Client: The target is an NlpC/P60 domain-containing protein from Halarcobacter anaerophilus: MDFYNKWKGVKYKFGGDDRKGIDCSAFTQKVFKEKFDLDIPRTTRTQVKIGTTVKKSELELGDLIFFKTGRVDRHVGIYIGEGKFMHASIKGVKVTKLNKPFYKKAYWTSKRVIDQNPPYIASTTGI

The starting minibinder is: NNMDNIEVTVTGSSEREPDGTIPITLRLSSGDRYIVRSTKEQTAKDVDRMKRRINRNGVTARRQVIYAKGMAELLGLRFEEYPANQ

Folding the sequences together gives this model.
Amino acid sequence: MDFYNKWKGVKYKFGGDDRKGIDCSAFTQKVFKEKFDLDIPRTTRTQVKIGTTVKKSELELGDLIFFKTGRVDRHVGIYIGEGKFMHASIKGVKVTKLNKPFYKKAYWTSKRVIDQNPPYIASTTGI
Amino acid sequence: NNMDNIEVTVTGSSEREPDGTIPITLRLSSGDRYIVRSTKEQTAKDVDRMKRRINRNGVTARRQVIYAKGMAELLGLRFEEYPANQ
């Protein structure tokens, strides 16, 4: 059972953080906690400040991708390879192509967090 | 037990096994082993990139194993665990 199937189609809710509704930055927070055992900040504005900036051409699995979707609105997803990112969209949790016109135009920056040593890591639980 | 003394060696063959996969093996000084297996569609170059992403400098062996497991789960790859004491 993979993580995407658990969350697929869960509705978007501003400020939401559970299966009744979740926003974009809470969703990336869940992915990082559940798959990488990393605690990242709650909001898009704080998440964009962590990690190392990555060129769009050098995206790899687990990189956070940030978008400016309105004058003040920001959006975040997680790159999963093959030009695709996973995110909580207004149409629910889904996988979207990065080259989709809306997201291509809205692209802002990307951050690589997973390779960093831990000011962001909670206590490692056993392997 | 000193966590700073646990070391990891990350190896991988560029040759496919009979099931069509290419393994990336994480071998810990504790004796534990973990294997991430590519899909049949991934090339040896794809596997080399994954190997380098797992084997990054400045991270602990446990952090590398966590990353390898998370990567495999997100990409739909096989992840196998072989505890030393089995």

How does it sit?

Consultant: All structures and outcomes here are computed, with no experimental check. On the binder's first helix, Arg53 forms salt bridges with the target's Glu60 and Asp115, and Arg56 also pairs with Asp115. Its second helix lays hydrophobic side chains against the target's Phe36, Leu61 and Ile114.

Client: Take isoleucine 66 to serine, methionine 71 to alanine and glutamate 73 to arginine, on the binder's second helix.

Consultant: These residues meet the target's Phe36, Leu61 and Lys35, respectively. The design comes out behind in the prediction, with no reliable pose. Smaller side chains probably sacrifice hydrophobic packing, while arginine would turn a salt bridge into repulsion.

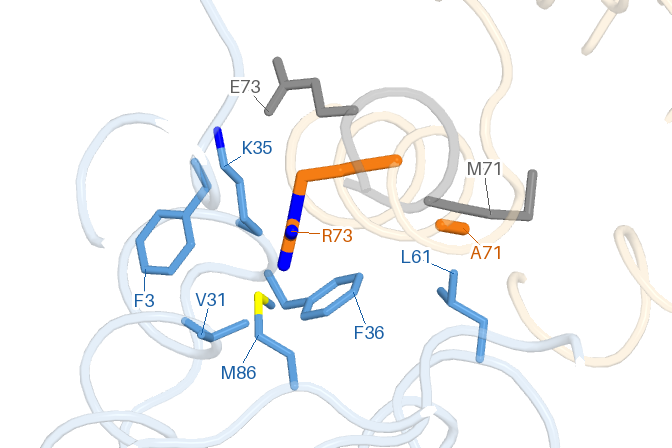
Glutamate 73 to arginine and methionine 71 to alanine, overlaid on the earlier pose near Lys35, Phe36 and Leu61, with old side chains gray, new ones orange and target residues blue. Here and below, any dashes link polar atoms that lie close in one sampled model; some don't hold up in repeat predictions, and the text doesn't count them.

Client: What about arginine 53 to tyrosine, arginine 56 to asparagine and valine 65 to methionine?

Consultant: The arginines supply the first helix's salt bridges; Val65 has no steady contact. The combination is expected to reduce affinity, and its placement is uncertain. Neutral replacements may suit the target's acidic Glu60 and Asp115 poorly.

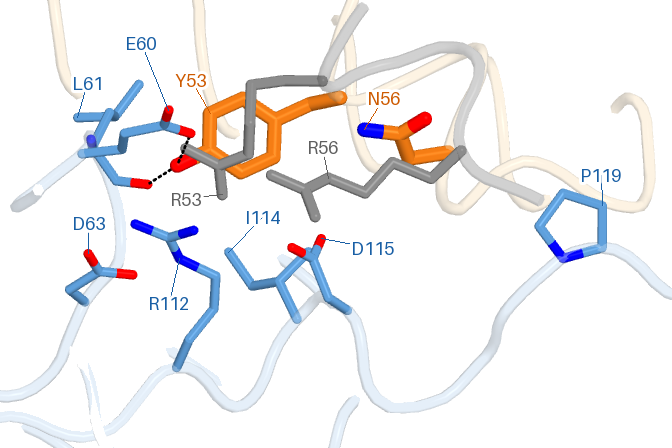
Arginine 53 to tyrosine and arginine 56 to asparagine, with the target's Glu60 and Asp115.

Client: And tyrosine 34 to leucine, arginine 62 to tyrosine and glutamate 73 to aspartate?

Consultant: Only Glu73 steadily touches the target, at Lys35. This is predicted to destabilize the complex, leaving no trustworthy pose. Aspartate keeps the charge but may fall short, or the other edits may disturb the binder's fold.

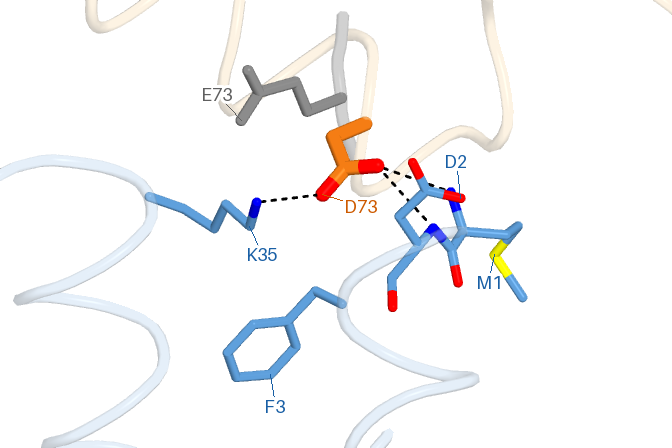
Glutamate 73 to aspartate, with the target's Lys35 and Phe3.

Client: How about arginine 49 to lysine, methionine 50 to phenylalanine and methionine 71 to isoleucine?

Consultant: The first-helix pair has no steady contacts; Met71 rests on the target's Leu61. The design comes out ahead in the prediction and becomes the running best. Lys49 and Phe50 remain unengaged, but Ile71 touches the target's Phe36, Leu61 and Ile114. The binder's Thr60 and Arg63 gain hydrogen bonds to Asn117 and Asp37, respectively. Branched isoleucine may fit the hydrophobic patch better, though its contribution is not isolated.

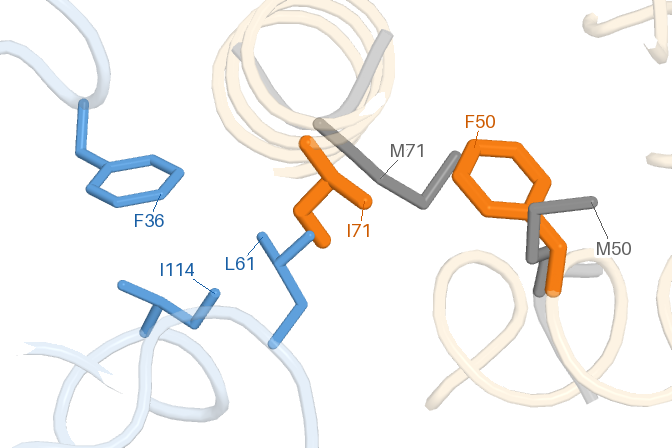
Methionine 71 to isoleucine and methionine 50 to phenylalanine, with the target's Phe36, Leu61 and Ile114.

Client: From there, serine 13 to threonine, lysine 49 back to arginine and threonine 60 to serine?

Consultant: Only Thr60, in a loop, holds the target, through its backbone bond to Asn117. The edits are expected to enhance affinity and join the running best. Ser60 adds a side-chain hydrogen bond to Asn117, and Arg49 reaches the target's Glu82 and the backbone of Ile80; Thr13 stays clear. These gains plausibly outweigh the binder's Arg56 losing its salt bridge.

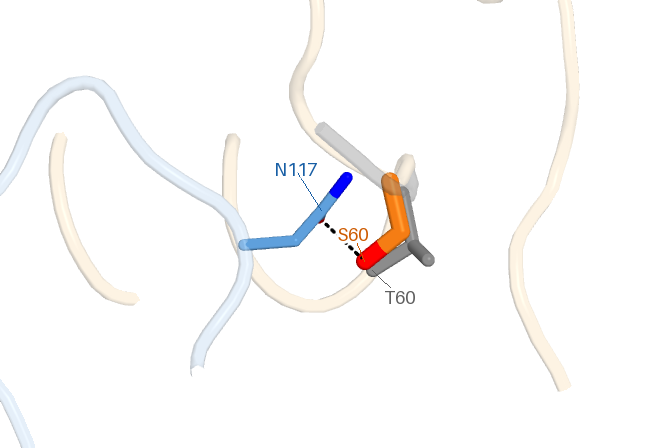
Threonine 60 to serine, with the target's Asn117.

Client: What of valine 59 to asparagine and glycine 70 to methionine?

Consultant: Val59, in that loop, lies against the target's Asp115 and Gln116; Gly70 grazes Lys35 and Phe36. The pair is predicted to be very damaging, with no dependable pose. Methionine may crowd a spot where glycine lets the helix approach closely.

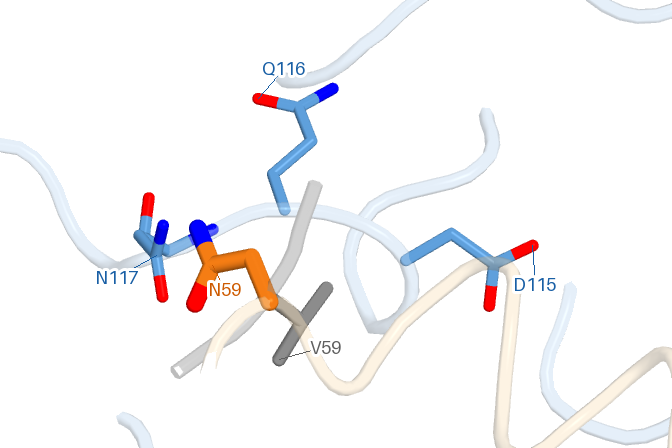
Valine 59 to asparagine, overlaid on the earlier pose beside the target's Asp115, Gln116 and Asn117.

Client: And valine 59 to alanine with glutamate 73 to tyrosine?

Consultant: Val59 supplies the loop packing, and Glu73 the salt bridge to the target's Lys35. This comes out far behind in the prediction, and its position is unresolved. Alanine offers less surface and tyrosine no charge, so either could be responsible.

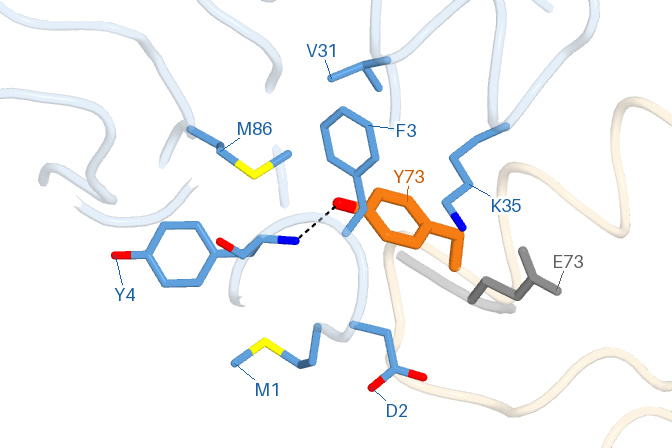
Glutamate 73 to tyrosine, with the target's Lys35, Phe3 and Val31.

Client: Consider arginine 49 to methionine, asparagine 57 to lysine and leucine 74 to threonine.

Consultant: Arg49 meets the target's Ile80 and Glu82, Asn57 brushes Asp115, and Leu74 covers Lys35, Phe36 and Leu61. These edits are expected to reduce affinity sharply, and no convincing pose emerges. Methionine cannot keep arginine's hydrogen bond, and small, polar threonine probably covers the patch poorly.

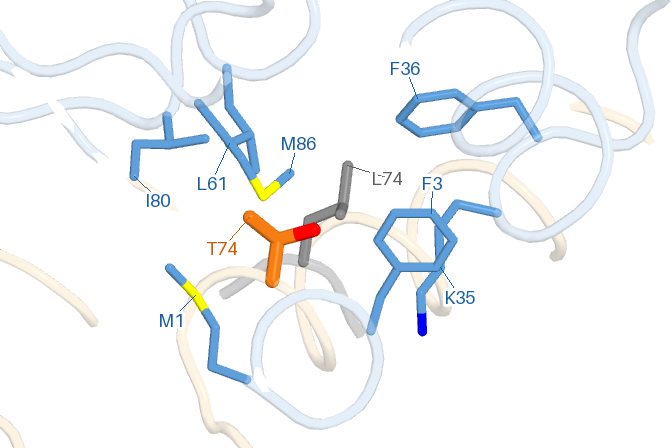
Leucine 74 to threonine, with the target's Lys35, Phe36 and Leu61.

Client: What about asparagine 55 to methionine and arginine 78 to serine?

Consultant: Asn55, on the first helix, touches the target's Asp115; Arg78, on a strand, has no steady partner. The design comes out behind in the prediction. Neither replacement holds a contact. The binder's Arg56 gains a salt bridge to the target's Glu60 but nears its like-charged Arg112, which, with the lost packing, may offset that gain.

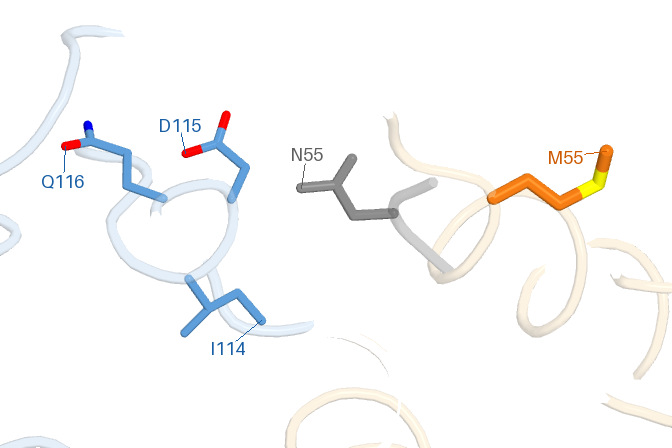
Asparagine 55 to methionine, with the target's Ile114, Asp115 and Gln116.

Client: And arginine 49 to methionine with isoleucine 71 to valine?

Consultant: Arg49 bonds to the target's Ile80 backbone, while Ile71 sits on Leu61 and Ile114. This is predicted to destabilize the complex severely, with no credible placement. Valine may underfill the patch, but both designs containing Met49 fare badly, so the cause is ambiguous.

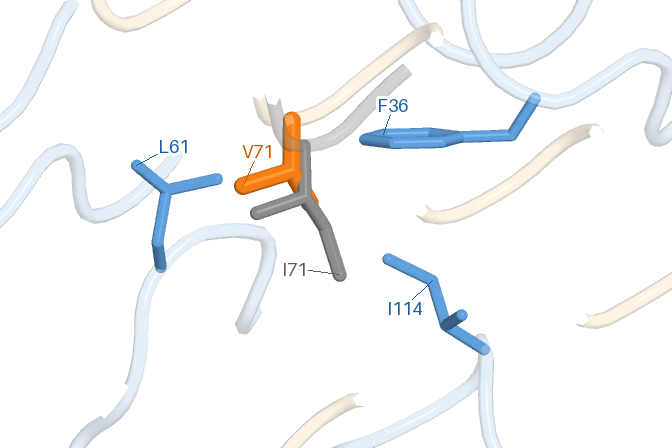
Isoleucine 71 to valine, with the target's Phe36, Leu61 and Ile114.

Client: How about asparagine 5 to aspartate and glutamate 7 to serine?

Consultant: Both lie near the binder's N-terminus, without steady target contacts. The pair is predicted to be highly advantageous and enters the running best. Neither new residue engages the target, yet the binder's Lys40, Gln42 and Thr43 gather around the target's Glu82, while Arg53 leaves Leu61. The effect seems indirect; the contacts do not reveal how it arises.

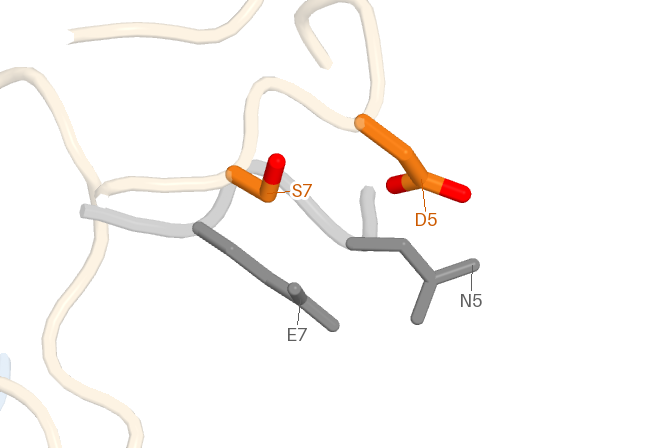
Asparagine 5 to aspartate and glutamate 7 to serine, with the old binder overlaid on the new pose and no target residue close enough to draw.

Client: From that design, threonine 11 to glutamate, glycine 76 to asparagine and proline 83 to glutamate?

Consultant: Only Gly76, in a loop, even skims the target, at Asp2. The set is expected to reduce affinity. None of the replacements makes steady contact, and the binder's Lys40 loses its salt bridge to the target's Glu82. That loss may matter more than the packing gained by the binder's Leu74.

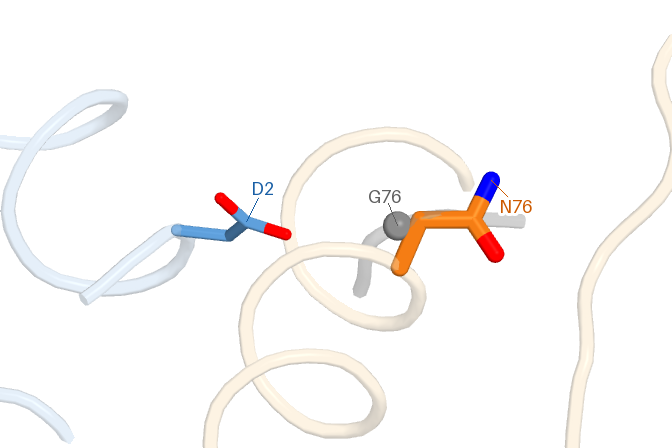
Glycine 76 to asparagine, with the target's Asp2.

Client: What of phenylalanine 50 to leucine and asparagine 57 to glutamate?

Consultant: Phe50 now leans on the target's Ile114, and Asn57 hydrogen-bonds to Asp115's backbone and side chain. The design comes out far behind in the prediction, without a settled pose. Glutamate would face another acid, and leucine may lose the ring's reach.

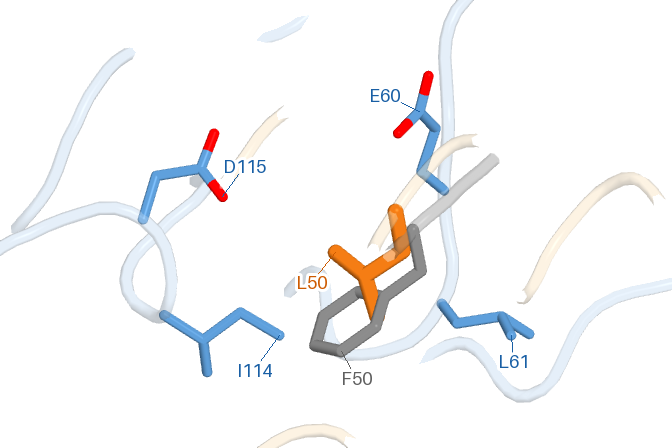
Phenylalanine 50 to leucine, with the target's Leu61 and Ile114.

Client: And lysine 40 to glutamate, arginine 63 to asparagine and glutamate 73 to proline?

Consultant: They form salt bridges with the target's Glu82, Asp37 and Lys35, respectively; Arg63 also bonds to the backbone of Phe36 and Asp37. This is predicted to be severely damaging, and the pose is unreliable. The charge pairs would all go, and proline could distort the helix.

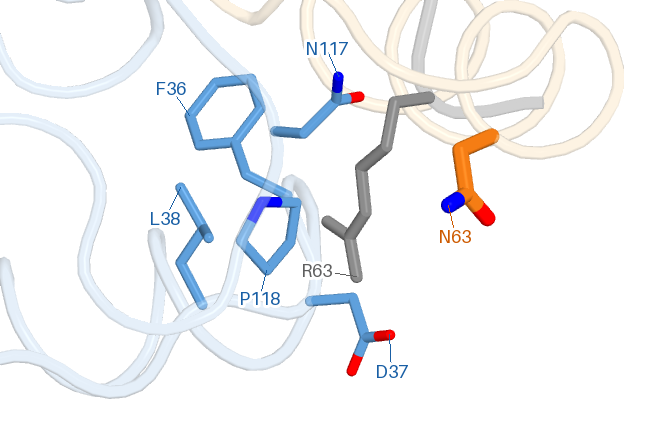
Arginine 63 to asparagine, overlaid on the earlier pose beside the target's Phe36, Asp37 and Pro118.

Client: Take asparagine 57 to arginine and glutamate 73 to isoleucine.

Consultant: The original residues hold the target's Asp115 and Lys35, respectively. The edits are expected to reduce affinity greatly, with no clear placement. Isoleucine cannot pair with lysine. Arginine's charge suits aspartate, but lysine, glutamate and arginine at 57 all appear in losing designs, so asparagine's compact geometry may matter more.

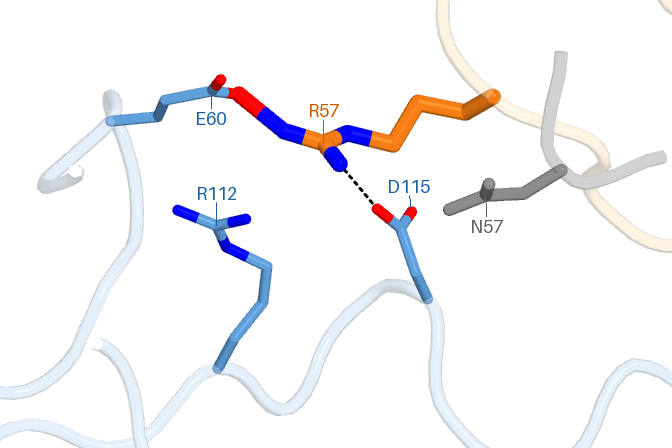
Asparagine 57 to arginine, with the target's Glu60, Arg112 and Asp115.

Client: What about glutamate 17 to serine and glutamine 64 to leucine?

Consultant: These loop and second-helix residues lack steady target contacts. The pair is predicted to destabilize the complex strongly, leaving its arrangement in doubt. The contacts offer no explanation.

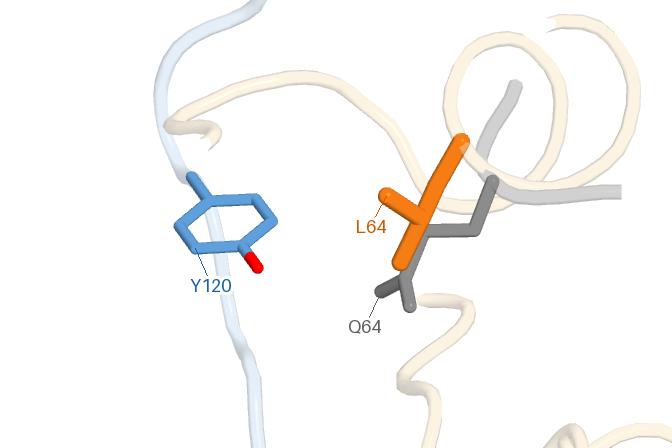
Glutamine 64 to leucine, with the target's Tyr120.

Client: Which design is best overall?

Consultant: The one carrying Asp5, Ser7, Thr13, Phe50, Ser60 and Ile71. It comes out far ahead of the start in the prediction, with a confidently modelled interface. Its sequence is: NNMDDISVTVTGTSEREPDGTIPITLRLSSGDRYIVRSTKEQTAKDVDRFKRRINRNGVSARRQVIYAKGIAELLGLRFEEYPANQ

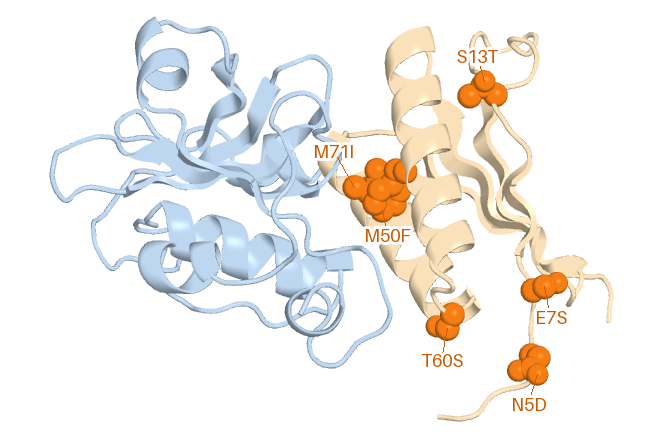
The final complex, with the target pale blue, the binder pale orange and side chains differing from the start as orange spheres.

Client: So what does this target want from a binder?

Consultant: The predictions favor substantial hydrophobic side chains at binder positions 50, 66, 67, 71, 74 and 75, covering the target's Phe3, Phe36, Leu61, Ile80 and Ile114. Around them, they favor complementary charges: the binder's Lys40 facing Glu82, Arg53 facing Glu60 and Asp115, Arg63 facing Asp37, and Glu73 facing Lys35. Compact polar residues at binder positions 57 and 60 bond to the target's Asp115 and Asn117, with Val59 packing between them.

They disfavor shrinking the hydrophobic residues, removing or reversing those charges, and lengthening position 57 or adding bulk at 70. Every design combines edits, so these individual preferences remain inferences, and even positions without target contacts can shift the predicted affinity greatly.